# Designing a minibinder against CyaY

The target is the iron-sulfur cluster assembly protein CyaY from Myxococcia.

Target sequence: MAASKYRERARQTMTAIVSAFDDVDADDVDVEEAGDVIHLRFRGGSRCVINTQSPVEQIWLAGEGRGWHFSYDETHGKWVSDKDSDEELFAVIARITKNAVSIDLTF

Starting binder: NLEIIYDLQDFWALALNAPPGEIRIKIKEFKKELKKIAEKAEDEELKQFIKDLSDNVDFFEDILAEEEESEDFEEEEEQ

This is the structural model for those sequences.
């Protein structure tokens, strides 16, 4: 069933995002999670918010004054942007984090 | 429905990136717009989208309130 598949993938993906910051100093990146939303606050005051959007089966990201909509690419097993298929969810988070606090994330 | 959804996404992204003095005002404006669209929505998919987005906005408001409380605590410690 498509809806339950999306929910499980989205849950796993949100967990992976939070876990990527496990070794990151809280003074550099403050991570808050509740339900289907992750809020990142970077040293310097910038923010990144990631949330699920179940009715369209996407994950949304707001950061650097932009918004992204990521849909799951079954063929490559990745969440890819609907505006640019070369932009993948984890890579965008890593880029935003590196731009904000010069930390290299690994997922 | 995609046009409405993308317009809401853009508004949400702009609100989140607003200057510190404007962010709560932008969030309140966004909540008012969500309520207006919800009252007029007939499509069940759009209604669910708006509900889910409203829940995310409420969570973000809680984060903002916690940040303000932390700043207020510094005044108490100076005594």
């Amino acid at each position: 069933m498509a809806a339950s598949k999306y929910r499980e993938r989205a849950r796993q993906t949100m967990t992976a995002i939070v876990s990527a910051f496990d070794d990151v100093d809280a003074d550099d990146v403050d991570v808050e999670e509740a339900g289907d939303v992750i809020h990142l606050r970077f040293r310097g005051g910038s923010r990144c918010v990631i949330n699920t959007q179940s009715p369209v089966e996407q994950i949304w990201l707001a950061g650097e004054g932009r918004g992204w909509h990521f849909s799951y690419d079954e063929t490559h097993g990745k969440w890819v942007s609907d505006k640019d298929s070369d932009e993948e969810l984890f890579a965008v988070i890593a880029r935003i984090t590196k731009n904000a606090v010069s930390i290299d994330l690994t997922f | 429905n995609l046009e409405i959804i993308y317009d809401l996404q853009d508004f949400w992204a702009l609100a989140l990136n607003a200057p510190p003095g404007e962010i709560r005002i932008k969030i309140k404006e966004f909540k008012k717009e969500l309520k207006k669209i919800a009252e007029k929505a007939e499509d069940e998919e759009l209604k669910q989208f708006i509900k889910d987005l409203s829940d995310n906005v409420d969570f973000f408001e809680d984060i903002l309130a916690e940040e303000e409380e932390s700043e207020d605590f510094e005044e108490e410690e100076e005594q």

All structures and outcomes here are computed predictions, and none has been tested experimentally.

1. What does L53→E do in the binder's third helix, where the leucine grazes target Q53 and W60? Predicted binding is weaker, so the starting design remains the parent. No reliable binding arrangement emerges, perhaps because a charge is costly in a partly buried spot.

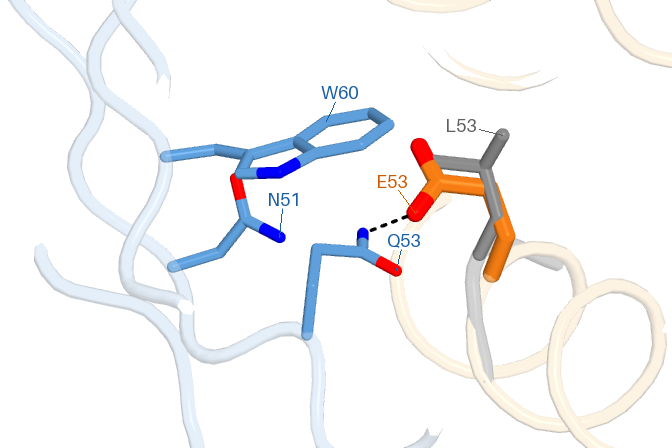
L53→E near target N51, Q53 and W60, with the old side chain gray, the new one orange and target residues blue. Here and below, any dashes link polar atoms that lie close in one sampled model; only those that persist from model to model count as bonds in the text.

2. What about Y6→F + E66→K? In the first helix, Y6 rests on target H69 and hydrogen-bonds to target D82, while binder E66 faces the like charge of target E32. Predicted affinity holds steady, and the parent stays. F6 keeps the H69 contact without the hydrogen bond, and K66 finds no lasting partner. Lost bonding and relieved repulsion may cancel, or both may be minor.

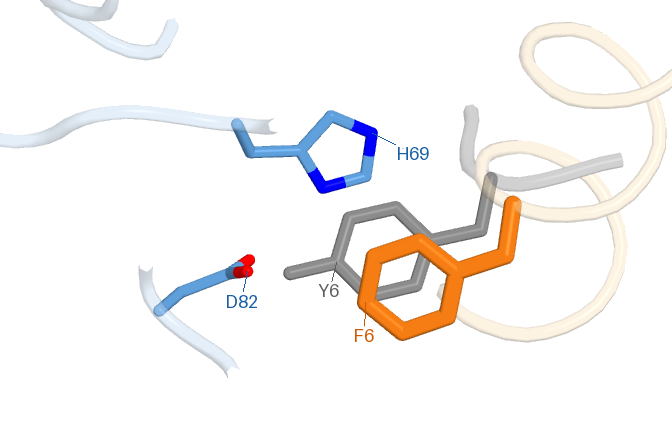
Y6→F beside target H69 and D82.

3. How does Q9→W + I63→Q + E66→N fare, given that Q9 lies against target W60 and H69, I63 against H39, and E66 near E32? Predicted binding is essentially unchanged, and the trio is dropped. W9 spreads over target N51, W60, L61 and A62 and hydrogen-bonds to the L61 backbone, but Q63 and N66 make no steady contact. A gain in one helix may offset a loss in the other.

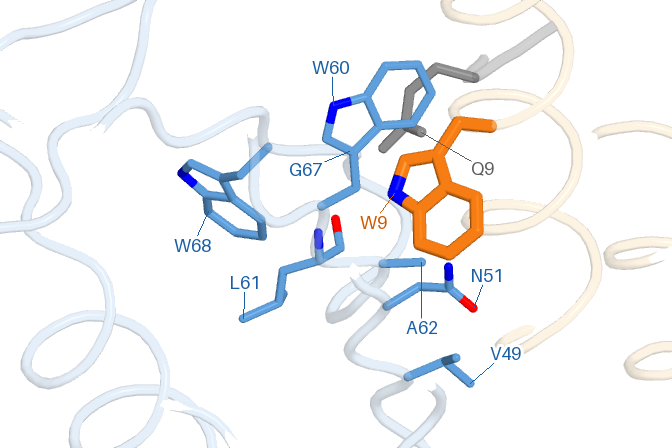
Q9→W among target V49, N51, W60, L61, A62, G67 and W68.

4. Suppose Y6→F + I63→N alters the residues touching target H69 and D82, and target H39: what follows? The pair is predicted to weaken binding and is discarded. The complex has no dependable pose. Since F6 was tolerated in trial 2, suspicion falls on asparagine, a short, polar, poor helix former, though its effect is not isolated.

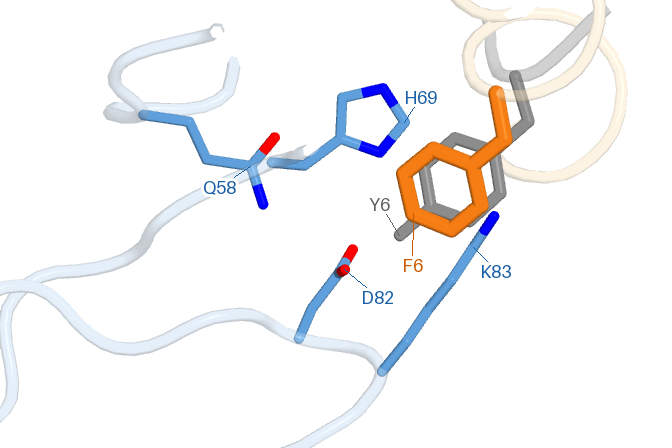
Y6→F with target Q58, H69, D82 and K83.

5. Does E45→Y matter, at a third-helix position with no steady target contact? Predicted affinity stays level, so the parent stands. The tyrosine finds no partner either, and its ring probably adds little buried surface.

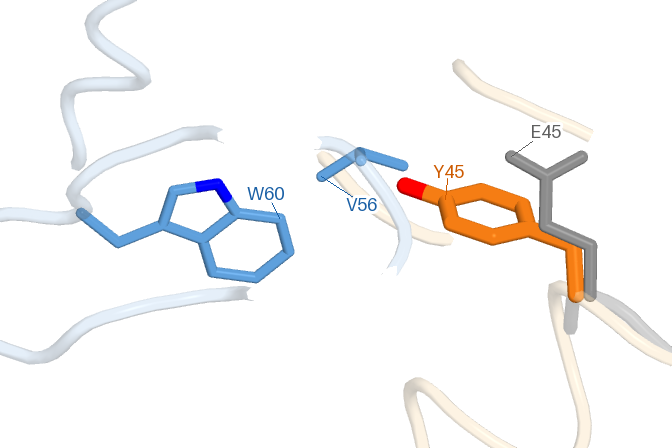
E45→Y near target V56 and W60, with the old binder superimposed on the new pose.

6. What comes of N56→L + F59→Y, where N56 meets target V37 and N51, and F59 covers target A34 and V37? Predicted binding is about the same, and neither is kept. Both new side chains touch the same neighbors as before, suggesting that the greasier leucine and the added hydroxyl find little more to use.

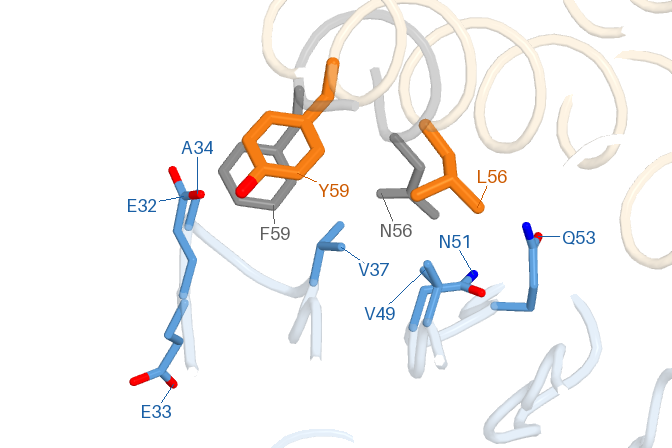
N56→L + F59→Y facing target E32, E33, A34, V37, V49, N51 and Q53.

7. And E45→K + F60→L, which changes a glutamate without a partner and a ring lying on target H39 and R47? This pair is predicted to boost binding and becomes the parent. K45 only brushes target P55, and L60 only brushes H39. Elsewhere, binder W12 gains a hydrogen bond to target N51, and binder N17 bonds to the backbone of target G65 and R66, while the Y6 bond to D82 disappears. A smaller residue at 60 may let the helices settle differently, but the credit cannot be divided.

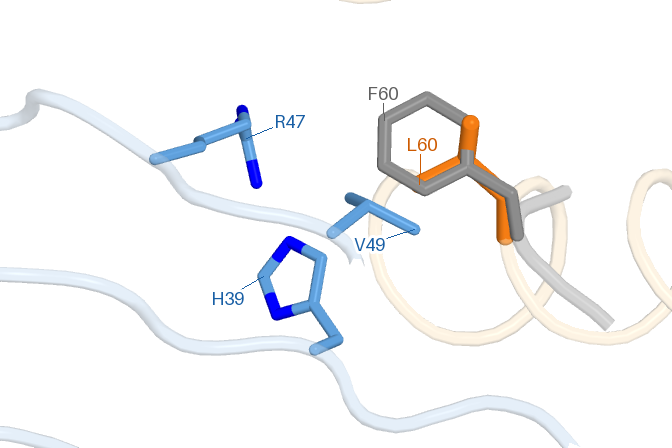
F60→L beside target H39, R47 and V49.

8. What happens with N56→T, now that the asparagine contacts only target V37? Predicted affinity rises, and T56 is carried forward. It touches both V37 and N51, and binder W12 and A13 settle against target V49 and R66, although the hydrogen bonds just gained are lost. Threonine's methyl and hydroxyl may suit this mixed nonpolar and polar patch, where leucine, alongside Y59, brought no gain.

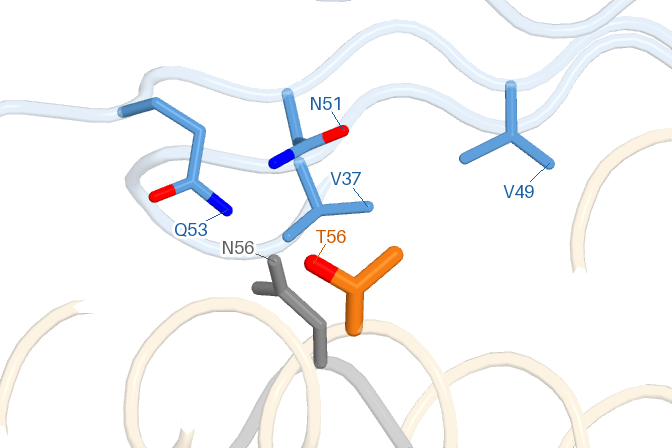
N56→T with target V37, V49, N51 and Q53.

9. What is the effect of L64→A, when this third-helix leucine only skims target R47? It is expected to reduce affinity, so L64 stays. Alanine makes no lasting contact, and binder W12, L16 and N17 each lose packing against the target, despite new hydrogen bonds elsewhere. The leucine may help hold the binder's helices in position.

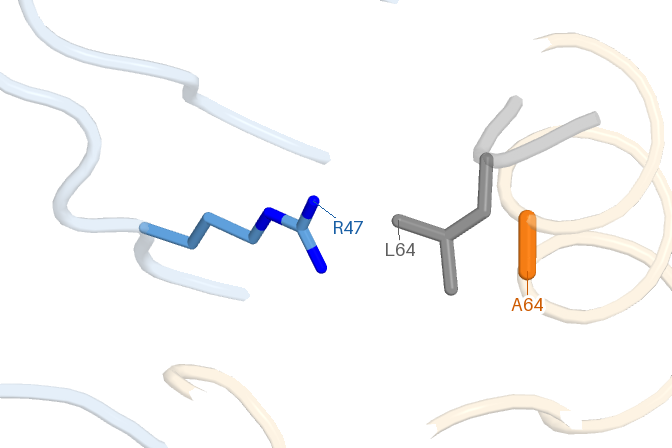
L64→A near target R47.

10. How about L16→F + E71→A? First-helix L16 nestles against target R47, C48, V49 and A62, whereas E71 has no steady partner. Predicted affinity falls, and the parent is retained. F16 keeps those neighbors and adds H39, while A71 stays out of contact. However, binder A13, I23 and E67 lose packing on target R66, R47 and R41, respectively. The ring may crowd the site, though A71 could contribute.

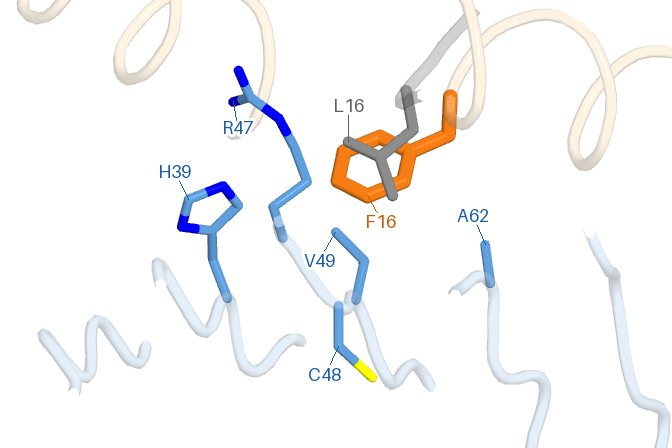
L16→F against target H39, R47, C48, V49 and A62.

11. Where does A13→D + D52→N lead, with A13 against target R66 and D52 lightly touching target T52 through P55? Predicted binding hardly moves, and the pair is set aside. D13 contacts target G67 and hydrogen-bonds to H69, while N52 remains peripheral. Binder Y6 and W12 lose their contacts with H69 and V49, so gains and losses may balance.

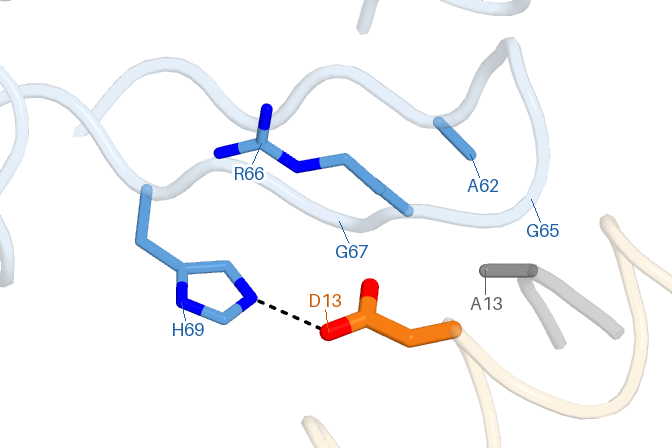
A13→D among target A62, G65, R66, G67 and H69.

12. What if L64→E puts an acid in place of the leucine that skirts target R47? Predicted binding is much weaker, and the parent is unchanged. No convincing pose forms, despite the nearby positive charge. Together with the alanine result, this suggests that position 64 needs hydrophobic bulk, possibly for the binder's own core.

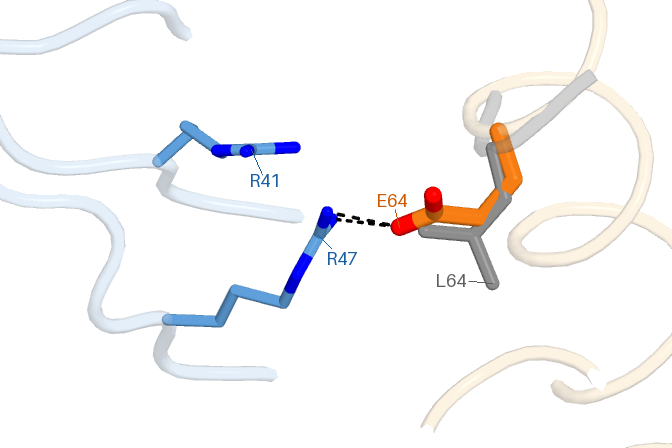
L64→E near target R41 and R47.

13. What results from Y6→D + L16→Y + Q48→E? Y6 contacts target H69, L16 the patch around target V49, and Q48 target P55. The combination is predicted to diminish binding and is not kept. D6 scarcely reaches H69, E48 still meets P55, and Y16 adds packing and a hydrogen bond to H39. As with F16, binder A13 and I23 lose their arginine contacts, which hints at crowding without singling out one replacement.

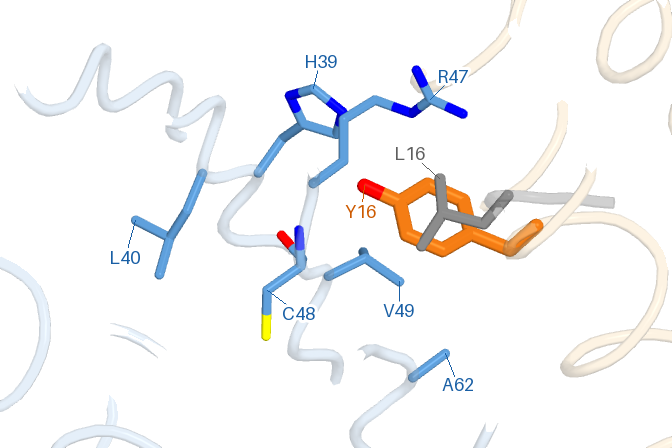
Y16 in place of L16, with target H39, L40, R47, C48, V49 and A62.

14. How does the binder respond to A13→G, removing the methyl that rests on target R66? Predicted binding weakens, so alanine remains. Glycine only grazes target A62, G65 and R66, and binder W12 and I23 lose contact with V49 and R47. Unlike alanine or aspartate, it offers no side chain to meet the target, and it probably loosens the helix.

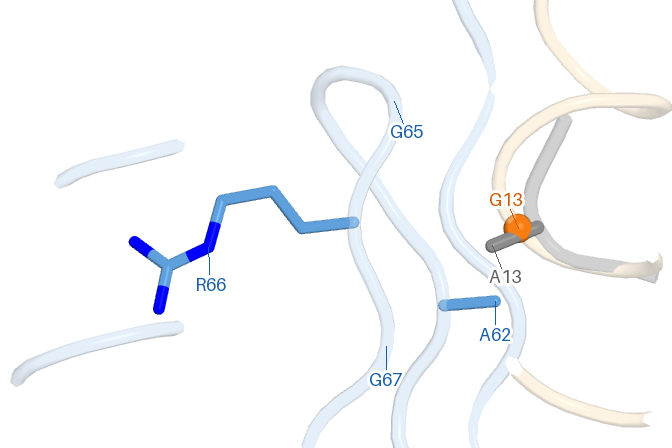
A13→G facing target A62, G65, R66 and G67.

15. What does F49→I bring to the third helix, where the ring lies against target Q53, V56 and W60? It is expected to enhance affinity greatly, giving a new parent. I49 packs against P55, V56 and W60, and its backbone hydrogen-bonds to Q53. In the first helix, binder D10 gains a hydrogen bond to the target G67 backbone and a salt bridge with target K83. The compact, branched side chain may allow both helices to seat more closely.

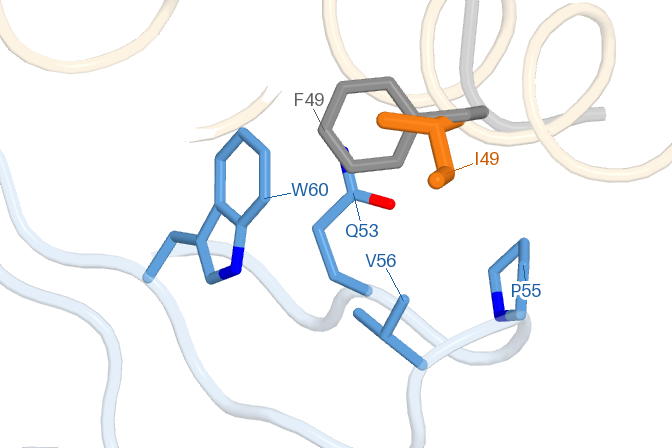
F49→I against target Q53, P55, V56 and W60.

16. What of W12→F + D52→N + E66→R, where W12 covers target V49 and A62, D52 brushes target T52 through P55, and E66 has no steady partner? Predicted binding is stronger, and all three are adopted. F12 keeps both contacts, N52 hydrogen-bonds to target Q53, and binder R66 forms a salt bridge with target E32. These polar pairings plausibly help, but N52 in trial 11 and K66 in trial 2 came with no gain, so the benefit may depend on context.

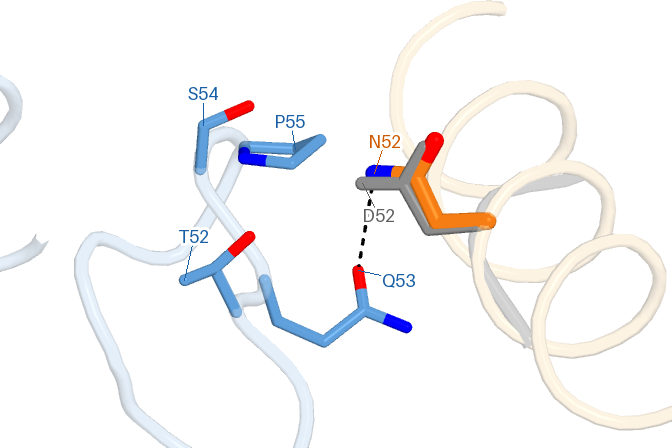
D52→N beside target T52, Q53, S54 and P55.

The best design overall carries W12→F + E45→K + F49→I + D52→N + N56→T + F60→L + E66→R and is predicted to bind much more strongly than the start.

Final binder: NLEIIYDLQDFFALALNAPPGEIRIKIKEFKKELKKIAEKAEDEKLKQIIKNLSDTVDFLEDILAREEESEDFEEEEEQ

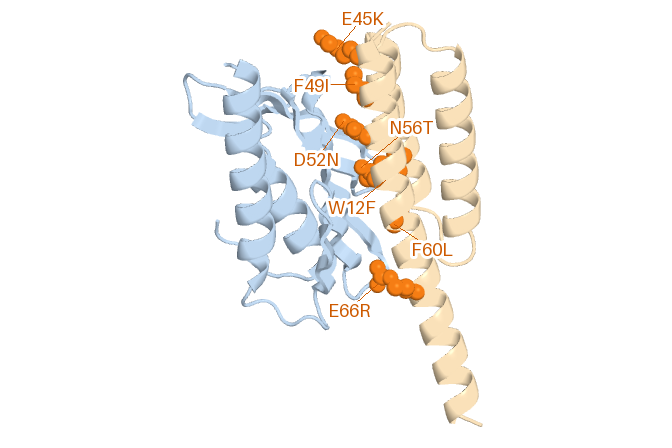
The final complex, with the target pale blue, the binder pale orange and the side chains that differ from the start as orange spheres.

What does this target want? The predictions favor two helices laid across its sheet, with side chains that fit rather than simply reach farther. On the first helix, binder I5, Y6 and Q9 gather around target W60, F12 and L16 cover V49 and A62, and A13 sits near G65 and R66. On the third, the clearest preferences are isoleucine at 49, against target P55 and W60, and threonine at 56, against V37 and N51. Binder F59 and I63 supply nonpolar packing near target V37 and H39. Polar partners complete the modelled interface: binder N52 with target Q53, binder R66 with target E32, and binder E67 with target R41 and R47.

The predictions also favor keeping leucine at binder positions 53 and 64, although both hardly touch the target. They argue against acids at either position, alanine at 64 and glycine at 13, and, less certainly because other replacements came along, against aromatic rings at 16 and asparagine at 63.